# Fitting an antibody to a helix-turn-helix regulator

How does an antibody hold a surface where charged side chains, exposed backbone and small greasy patches lie side by side? Every polar group it buries gives up water and needs a new partner. That was the problem posed by this site on a helix-turn-helix transcriptional regulator from Escherichia coli.

The target sequence: TRFPHLVSGFFVGGNMEPKLLRVDQVLELLNISRSKLYKLLNTEPVFPRPIKLGGMLYFIPEEIDEFINLQRRVKR

The starting antibody Fv: VH: EVQLVESGGGLVQPGGSLRLSCAASGFSISDFAIHWVRQAPGKGLEWVAATGGEGSLETYADSVKGRFTISADTSKNTAYLQMNSLRAEDTAVYYCARIPEGGTRPFAYWGQGTLVTVSS VL: DIQMTQSPSSLSASVGDRVTITCRASQSIYLRLAWYQQKPGKAPKLLIYSASNLASGVPSRFSGSRSGTDFTLTISSLQPEDFATYYCQQDRSIPTFGQGTKVEIK

The two are predicted to dock like this:
């Protein structure tokens, strides 16, 4: 799959949460620095917004994939 | 301190055009996306458009796509919303807004709004 | 687009009452839910982000919670300055807002 190292799903407050990506995993997938990631978060309206869970930031893999696909179409 | 000031609102006939400005201070608009959110009189909030400036994608709500254009001028630290083919349903107070640094929080900074009235 | 259905549309309450407002998302938005307070003639003020985190300077009487696609804003003991209209907003996708809940003095 495009996201082979996803964090496994888990329960939060009685809810099953989907598999999520940590910040480091997003940096690796996009091949960008942490600094670049935070710039995207501030400047790019279409860049997926993280969720805060247990004091940590997570990204939804589907949304990261969508962003990657969008970037390929725009560059063409 | 972060400030956003909208201007350019007014009365316009259906089919007309108007350009709104969002003057930013306390930060550079090259470092943060500017969003436009509108509120029809007595109604709720509707997100309209956003841009992060040079190199970022512009995004639009379906209700305004093809009629409104968002842009930014970094030399003036100002974002713009060009509104064409205006309709009665575009009547609203238009706010510009910004997220705080880090991307986890939504709109924490808002201007005071500018009223656009579309009426014959 | 993700629809946010907010209820009730209005409510009347007295100072000191516990007030509960709900929003339901039309599909999963995970924790990507914010609550805003808006007073007449003013821009909205952010209260809660990521479903349950208080924004800076917001009193602890405000709290947010989630159960699936149902989200709740609670004011534990209503104060005079809390009479306002409250909006939820999702930001999983193109931002969309609930229709608002007006909290009025009884």
């Amino acid at each position: 799959t495009r996201f082979p190292h996803l964090v496994s799903g888990f329960f939060v407050g009685g809810n099953m949460e989907p598999k999520l990506l940590r910040v480091d995993q997003v940096l690796e997938l996009l091949n960008i620095s942490r600094s670049k990631l935070y710039k995207l978060l501030n400047t790019e309206p279409v860049f997926p917004r993280p969720i805060k869970l247990g004091g940590m930031l997570y990204f939804i893999p589907e949304e990261i994939d969508e962003f990657i696909n969008l970037q390929r179409r725009v560059k063409r | 301190e972060v400030q956003l000031v909208e201007s350019g609102g007014g009365l316009v006939q259906p089919g007309g055009s108007l350009r709104l400005s969002c003057a930013a201070s306390g930060f550079s608009i090259s470092d943060f996306a500017i969003h436009w959110v509108r509120q029809a009189p007595g109604k709720g909030l509707e997100w309209v458009a956003a841009t992060g400036g040079e190199g970022s994608l512009e995004t639009y709500a379906d209700s305004v796509k093809g009629r409104f254009t968002i842009s930014a001028d970094t030399s003036k630290n100002t974002a713009y919303l060009q509104m064409n083919s205006l309709r009665a349903e575009d009547t609203a107070v238009y706010y510009c807004a910004r997220i705080p640094e880090g991307g986890t929080r939504p709109f924490a900074y808002w201007g005071q709004g500018t009223l656009v009235t579309v009426s014959s | 687009d993700i629809q946010m259905t907010q209820s009730p549309s209005s409510l009347s309450a007295s100072v000191g009452d516990r007030v509960t407002i709900t929003c339901r998302a039309s599909q999963s938005i995970y924790l990507r839910l914010a609550w805003y307070q808006q007073k007449p003639g003013k821009a909205p003020k952010l209260l809660i982000y990521s479903a349950s985190n208080l924004a800076s300077g917001v009193p602890s009487r405000f709290s947010g919670s989630r159960s699936g696609t149902d989200f709740t804003l609670t004011i534990s003991s209503l104060q005079p300055e809390d009479f306002a209209t409250y909006y939820c907003q999702q930001d999983r996708s193109i931002p969309t807002f609930g229709q608002g809940t007006k909290v009025e003095i009884k």

Every structure and outcome here reflects a computed view of the interface, and none was measured in a laboratory. H: and L: mark the antibody's heavy and light chains, each numbered sequentially, while target residues have no prefix. Each mutant was built on the working design, and its mutations were carried forward only if predicted binding improved.

## H:G103L + L:R32Y

H:Gly103, in CDR-H3, grazed the target, while L:Arg32 lay against Arg49 and Ile51 and paired with Glu63. The predicted result of taking on both mutations was a loss of binding. The pose shifted, with the leucine reaching Tyr38 and Leu57 and the tyrosine bonding to the Pro50 backbone. These contacts probably did not repay the lost salt bridge.

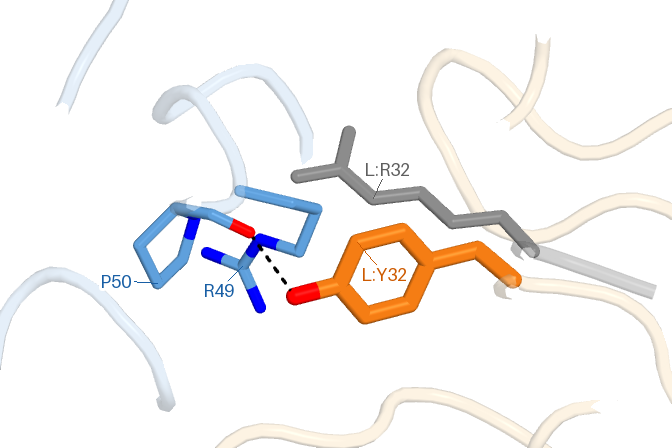
L:R32Y near Arg49 and Pro50, with the old binder laid onto the new pose, the old side chain gray, the new orange and the target blue. Each close-up shows one of several predicted models, with close polar atoms joined by dashes; the text goes by what most predictions agree on, which may be fewer bonds.

## H:G103V + H:R105K

H:Gly103 sat near Arg49 and Pro50, and H:Arg105 had no steady partner. The modelled mutant engaged the target less tightly than the working design. The lysine's backbone bonded to Arg49, but valine only brushed the surface, perhaps restricting the loop for little return.

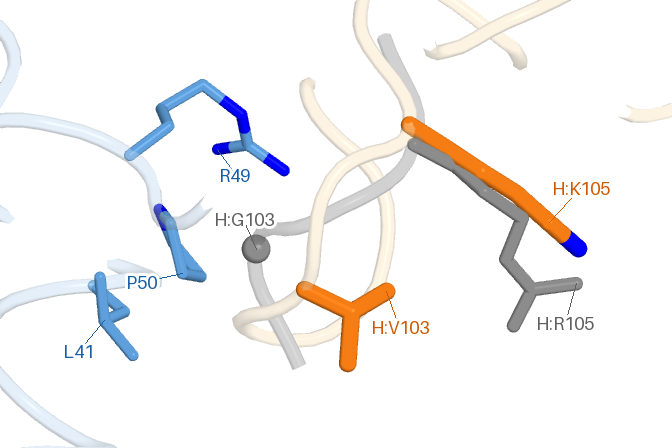
H:G103V + H:R105K beside Leu41, Arg49 and Pro50.

## H:H35L + H:G102Q

H:His35 skimmed Pro45, and the H:Gly102 backbone bonded to Asn42. Prediction suggested that this mutant bound less tightly. Glutamine kept the bond and reached Tyr38, but the leucine found no partner and H:Leu57 lost its backbone bond to Glu44. Either mutation could have unsettled the heavy chain.

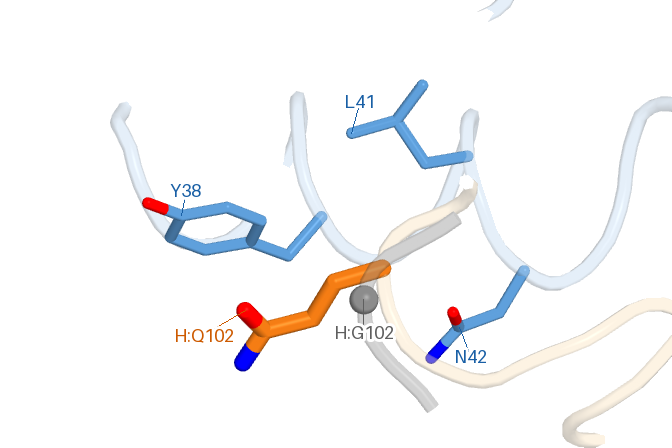
H:G102Q with Tyr38, Leu41 and Asn42.

## H:F32I + L:R92I

H:Phe32 rested on Asn42, and L:Arg92 formed a salt bridge with Glu63. The computed grip was looser than before. H:Ile32 still met Asn42, whereas L:Ile92 hardly reached Glu63, making the missing charge pair a plausible cause.

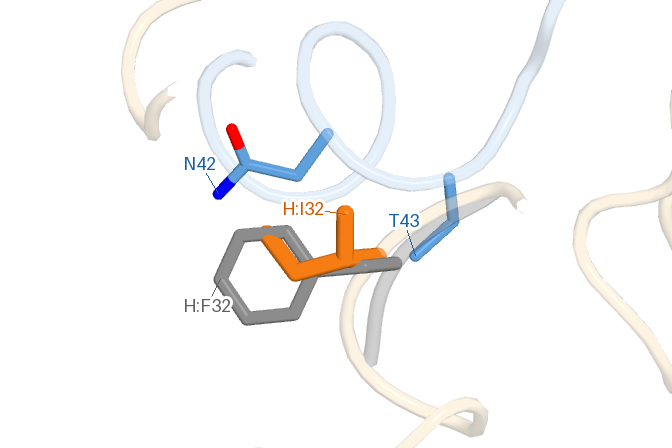
H:F32I beside Asn42 and Thr43.

## H:F32D + H:G103N

H:Phe32 covered Asn42, which H:Gly103 also brushed. With both made polar, predicted binding was reduced. Neither newcomer made more than glancing contact, and H:Ala33 slipped off Thr43. New hydrogen bonds elsewhere apparently could not offset the lost packing.

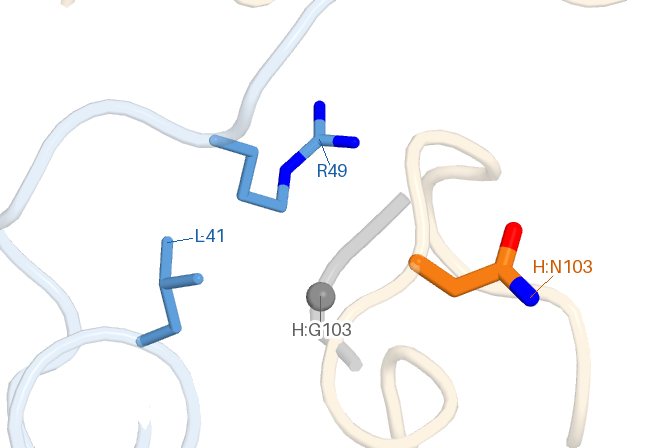
H:G103N near Leu41 and Arg49.

## H:G103R + L:R32Y

H:Gly103 lay close to Arg49, whose backbone L:Arg32 held while also pairing with Glu63. Taking on these mutations brought a large predicted loss of binding. The antibody could not be placed reliably, so there were no contacts to interpret. Only arginine in place of leucine distinguished this from the first mutant, and repulsion from Arg49 was one possible reason.

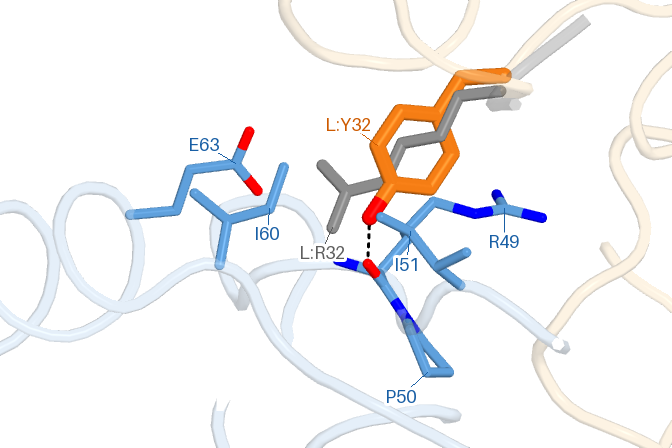
L:R32Y with Arg49, Ile51 and Glu63.

## H:L57F + L:S93R

H:Leu57, in CDR-H2, lay against Glu44, Val46, Leu70 and Val74, while L:Ser93, in CDR-L3, had no regular partner. This mutant was predicted to engage the target more tightly, and it became the working design. Phenylalanine covered the same largely hydrophobic patch, and arginine formed a salt bridge with Glu66. Fuller packing, the added charge pair or both could have helped.

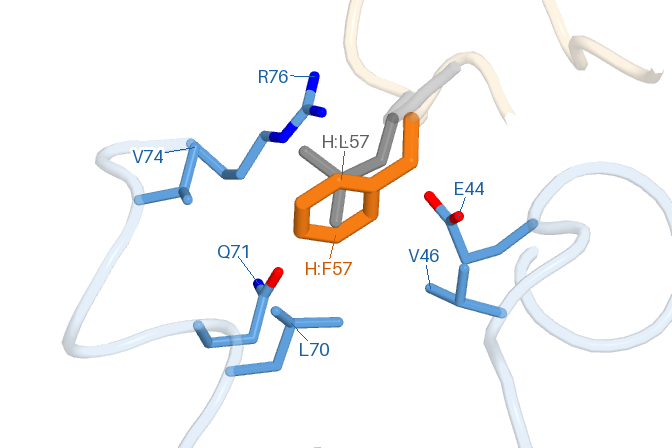
H:L57F among Glu44, Val46, Leu70 and Val74.

## H:I29L + H:G103T

H:Ile29 made no lasting target contact, and H:Gly103 made only light ones. In the model, this mutant appeared to bind less tightly. H:Leu29 stayed off the target, and threonine met Leu41. A branched residue may have suited the loop poorly, though the contacts gave no clear explanation.

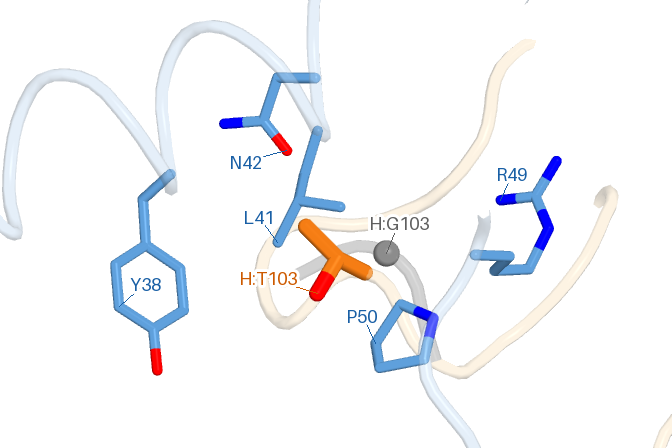
H:G103T near Leu41, Asn42 and Arg49.

## H:G52L + H:G102L

H:Gly52 skirted Thr43 and Pro45, and H:Gly102 bonded to Asn42. The predicted grip was far looser than before. The leucines reached Pro45 and Tyr38, respectively, while H:Ser30 lost a backbone bond to Lys39. Despite the added packing, such bulk may have strained the loops.

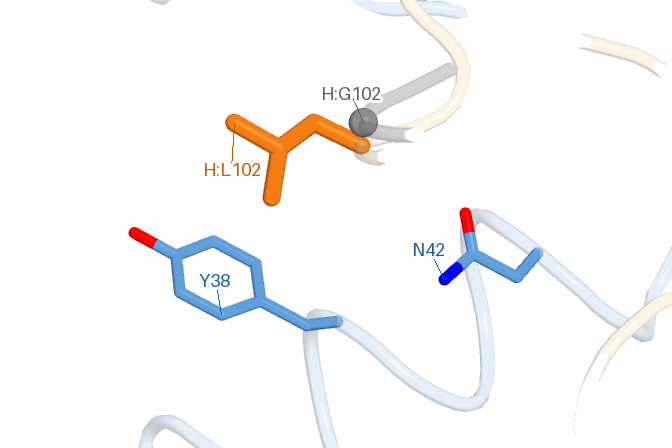
H:G102L beside Tyr38 and Asn42.

## H:F32S + H:F57Y

H:Phe32 leaned on Asn42, and H:Phe57 occupied the hydrophobic patch. Binding after these mutations was computed to be reduced. Tyrosine bonded to Gln71 and the Leu70 backbone but left Val74, and serine scarcely met Asn42. Trading packing for polar contacts may have been a poor bargain.

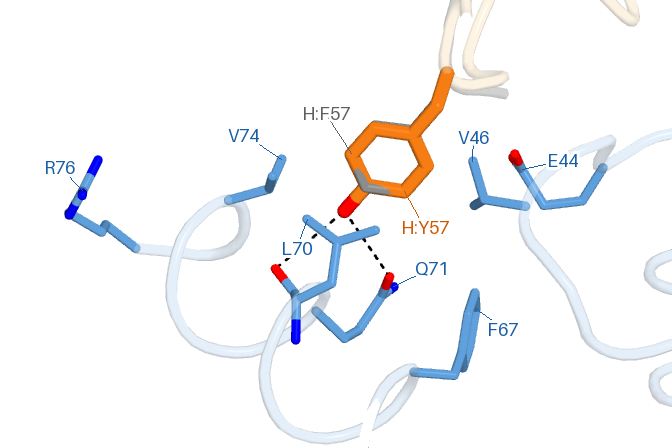
H:F57Y with Val46, Leu70, Gln71 and Val74.

## H:F57K + L:D91T

H:Phe57 spanned Val46, Leu70 and Val74, while L:Asp91 just reached Arg49. The expected result of changing both was weaker binding. Threonine remained marginal, and lysine abandoned the patch, probably because a charged tip was ill suited to nonpolar side chains.

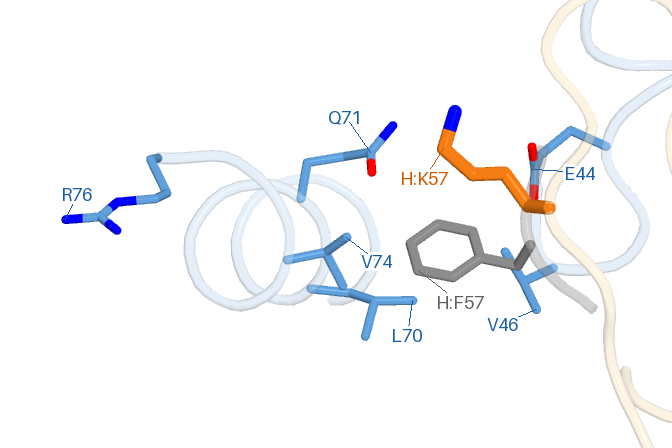
H:F57K with Glu44, Val46, Leu70 and Val74.

## L:Y30L + L:Y49S

L:Tyr30 nestled against Pro18 and Ile60, and framework residue L:Tyr49 grazed Lys52. The modelled mutant held the target less tightly than the working design. Leucine kept both partners, but serine had none, and light-chain contacts with Ile51 and Asn15 disappeared. The rings may have helped seat that chain.

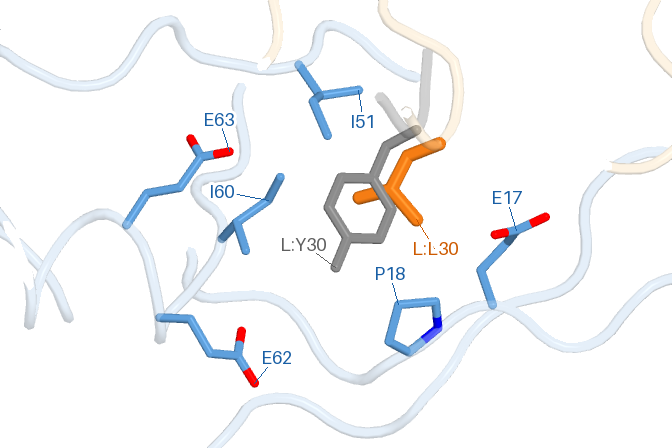
L:Y30L near Pro18, Ile51 and Ile60.

## H:S56D + H:G102D

H:Ser56 touched Glu44, and H:Gly102 held Asn42 through its backbone. Prediction pointed to weaker binding for this pair. H:Asp102 found Lys52 but released Asn42, while H:Asp56 lost contact and H:Phe57 left Val46. Repulsion between H:Asp56 and Glu44 was a plausible contributor.

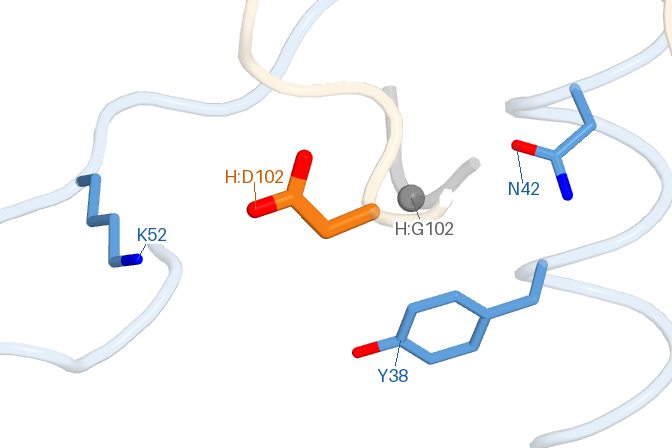
H:G102D with Tyr38, Asn42 and Lys52.

## H:F57Y + L:R32G

H:Phe57 covered the hydrophobic patch, and L:Arg32 engaged Arg49, Ile51 and Glu63. The predicted grip was about the same as before, so the working design stood. Tyrosine again exchanged Val74 for Gln71, and glycine had no steady contact. L:Arg92 took over the bond to the Arg49 backbone, which may have cushioned the loss.

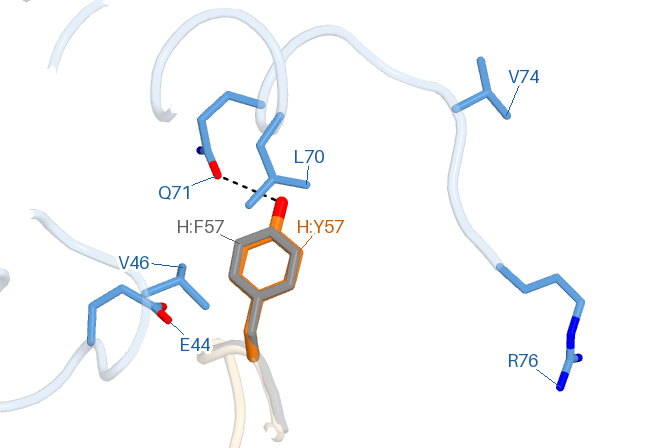
H:F57Y beside Glu44, Leu70 and Gln71.

## H:A50G + H:S56K

H:Ala50 pressed against Pro45, and H:Ser56 against Glu44. Computed binding was sharply reduced. Glycine barely reached the proline, and the lysine's backbone bonded to Glu44 as that of H:Phe57 let go. Removing the methyl group while lengthening a nearby side chain may have unseated CDR-H2.

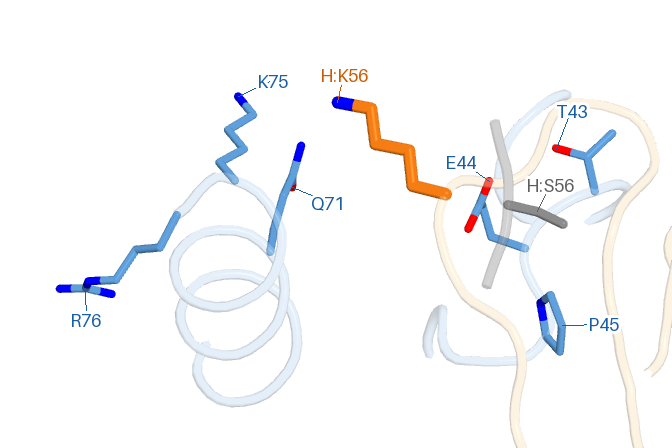
H:S56K near Glu44, Lys75 and Arg76.

## H:G52S + L:L31D

H:Gly52 hovered by Thr43 and Pro45, and L:Leu31 rested on Ile51. The predicted result was an improvement in binding, and both mutations joined the working design. Serine bonded to Glu44, and the neighboring H:Gly53 backbone gained bonds to Thr43 and Glu44. Since aspartate had no steady partner, this polar network seemed the likelier cause, although neither mutation was tested alone.

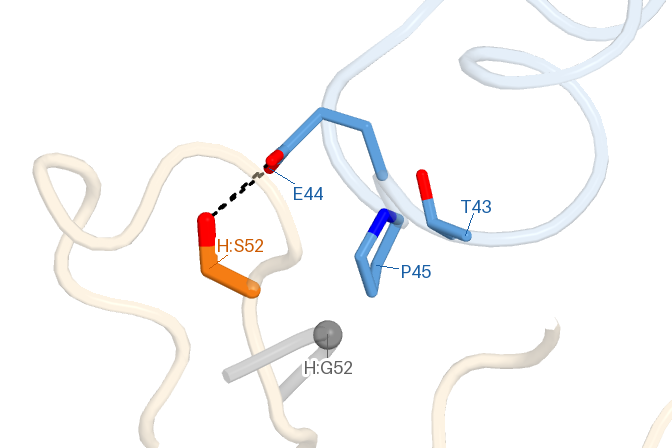
H:G52S with Thr43, Glu44 and Pro45.

## H:A33G + H:G55T

H:Ala33 bonded to the Asn42 backbone and fitted against Thr43 and Pro45, while H:Gly55 stood clear. The mutant was predicted to engage the target less tightly. Threonine added bonds to Glu44, and glycine kept the backbone bond but lost the packing. That small methyl group may have mattered more than the new bonds.

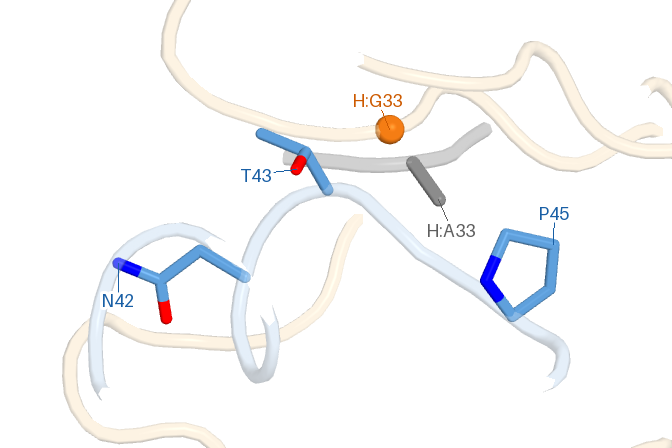
H:A33G beside Asn42, Thr43 and Pro45.

## H:H35V + H:R105W

By now H:His35 lay against Pro45, and the H:Arg105 backbone bonded to Arg49. The model suggested weaker binding for this mutant. Tryptophan met Pro45 and Arg49 without the backbone bond, and valine fell out of contact. The large ring apparently could not replace the original fit.

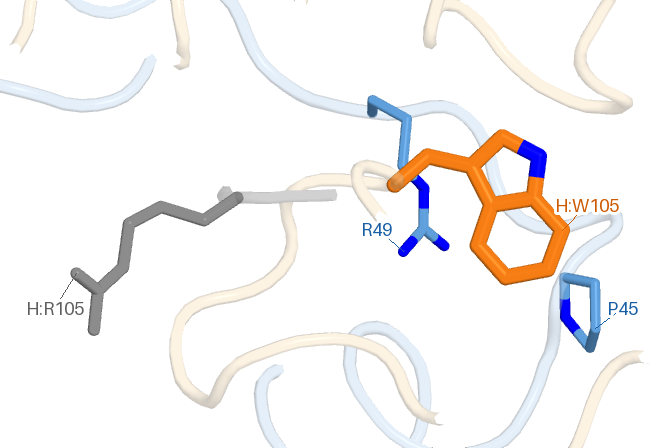
H:R105W near Pro45 and Arg49, with the old binder laid onto the new pose.

## H:G52S + H:L57F + L:L31D + L:S93R

The best design carried these four mutations. It was predicted to bind far better than the start, with moderate confidence in the modelled interface.

Its sequence: VH: EVQLVESGGGLVQPGGSLRLSCAASGFSISDFAIHWVRQAPGKGLEWVAATSGEGSFETYADSVKGRFTISADTSKNTAYLQMNSLRAEDTAVYYCARIPEGGTRPFAYWGQGTLVTVSS VL: DIQMTQSPSSLSASVGDRVTITCRASQSIYDRLAWYQQKPGKAPKLLIYSASNLASGVPSRFSGSRSGTDFTLTISSLQPEDFATYYCQQDRRIPTFGQGTKVEIK

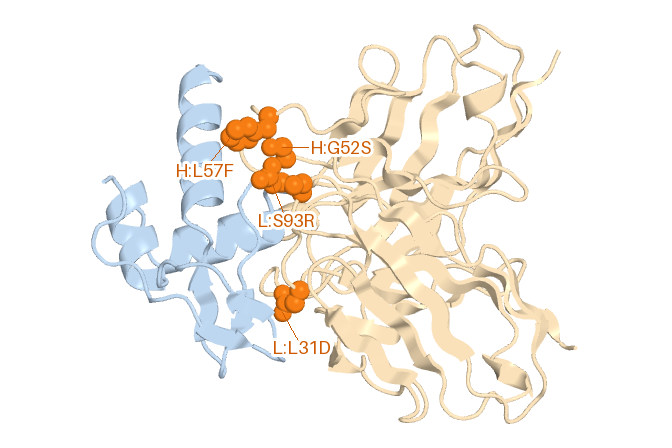
The final complex, with the target pale blue, the binder pale orange and the mutated side chains as orange spheres.

So what did this target want? The predictions favored a close fit around Asn42 through Pro45, with rings at H:Phe32 and H:His35, methyl groups at H:Ala33 and H:Ala50, and a small hydrogen-bond donor at H:Ser52. They favored an aromatic ring, H:Phe57, over Val46, Leu70 and Val74, and another, L:Tyr30, against Pro18 and Ile60. Positive charges at L:Arg92 and L:Arg93 answered Glu63 and Glu66, while L:Arg32 looked dispensable when L:Arg92 covered for it.

The predictions disfavored mutants that replaced H:Gly102 or H:Gly103, put bulk at heavy-chain position 52, or placed charge at heavy-chain positions 56 or 57. Because the mutations came in pairs, these preferences remained inferences, but added contacts repeatedly failed to improve predicted binding when they cost CDR-H3 a glycine.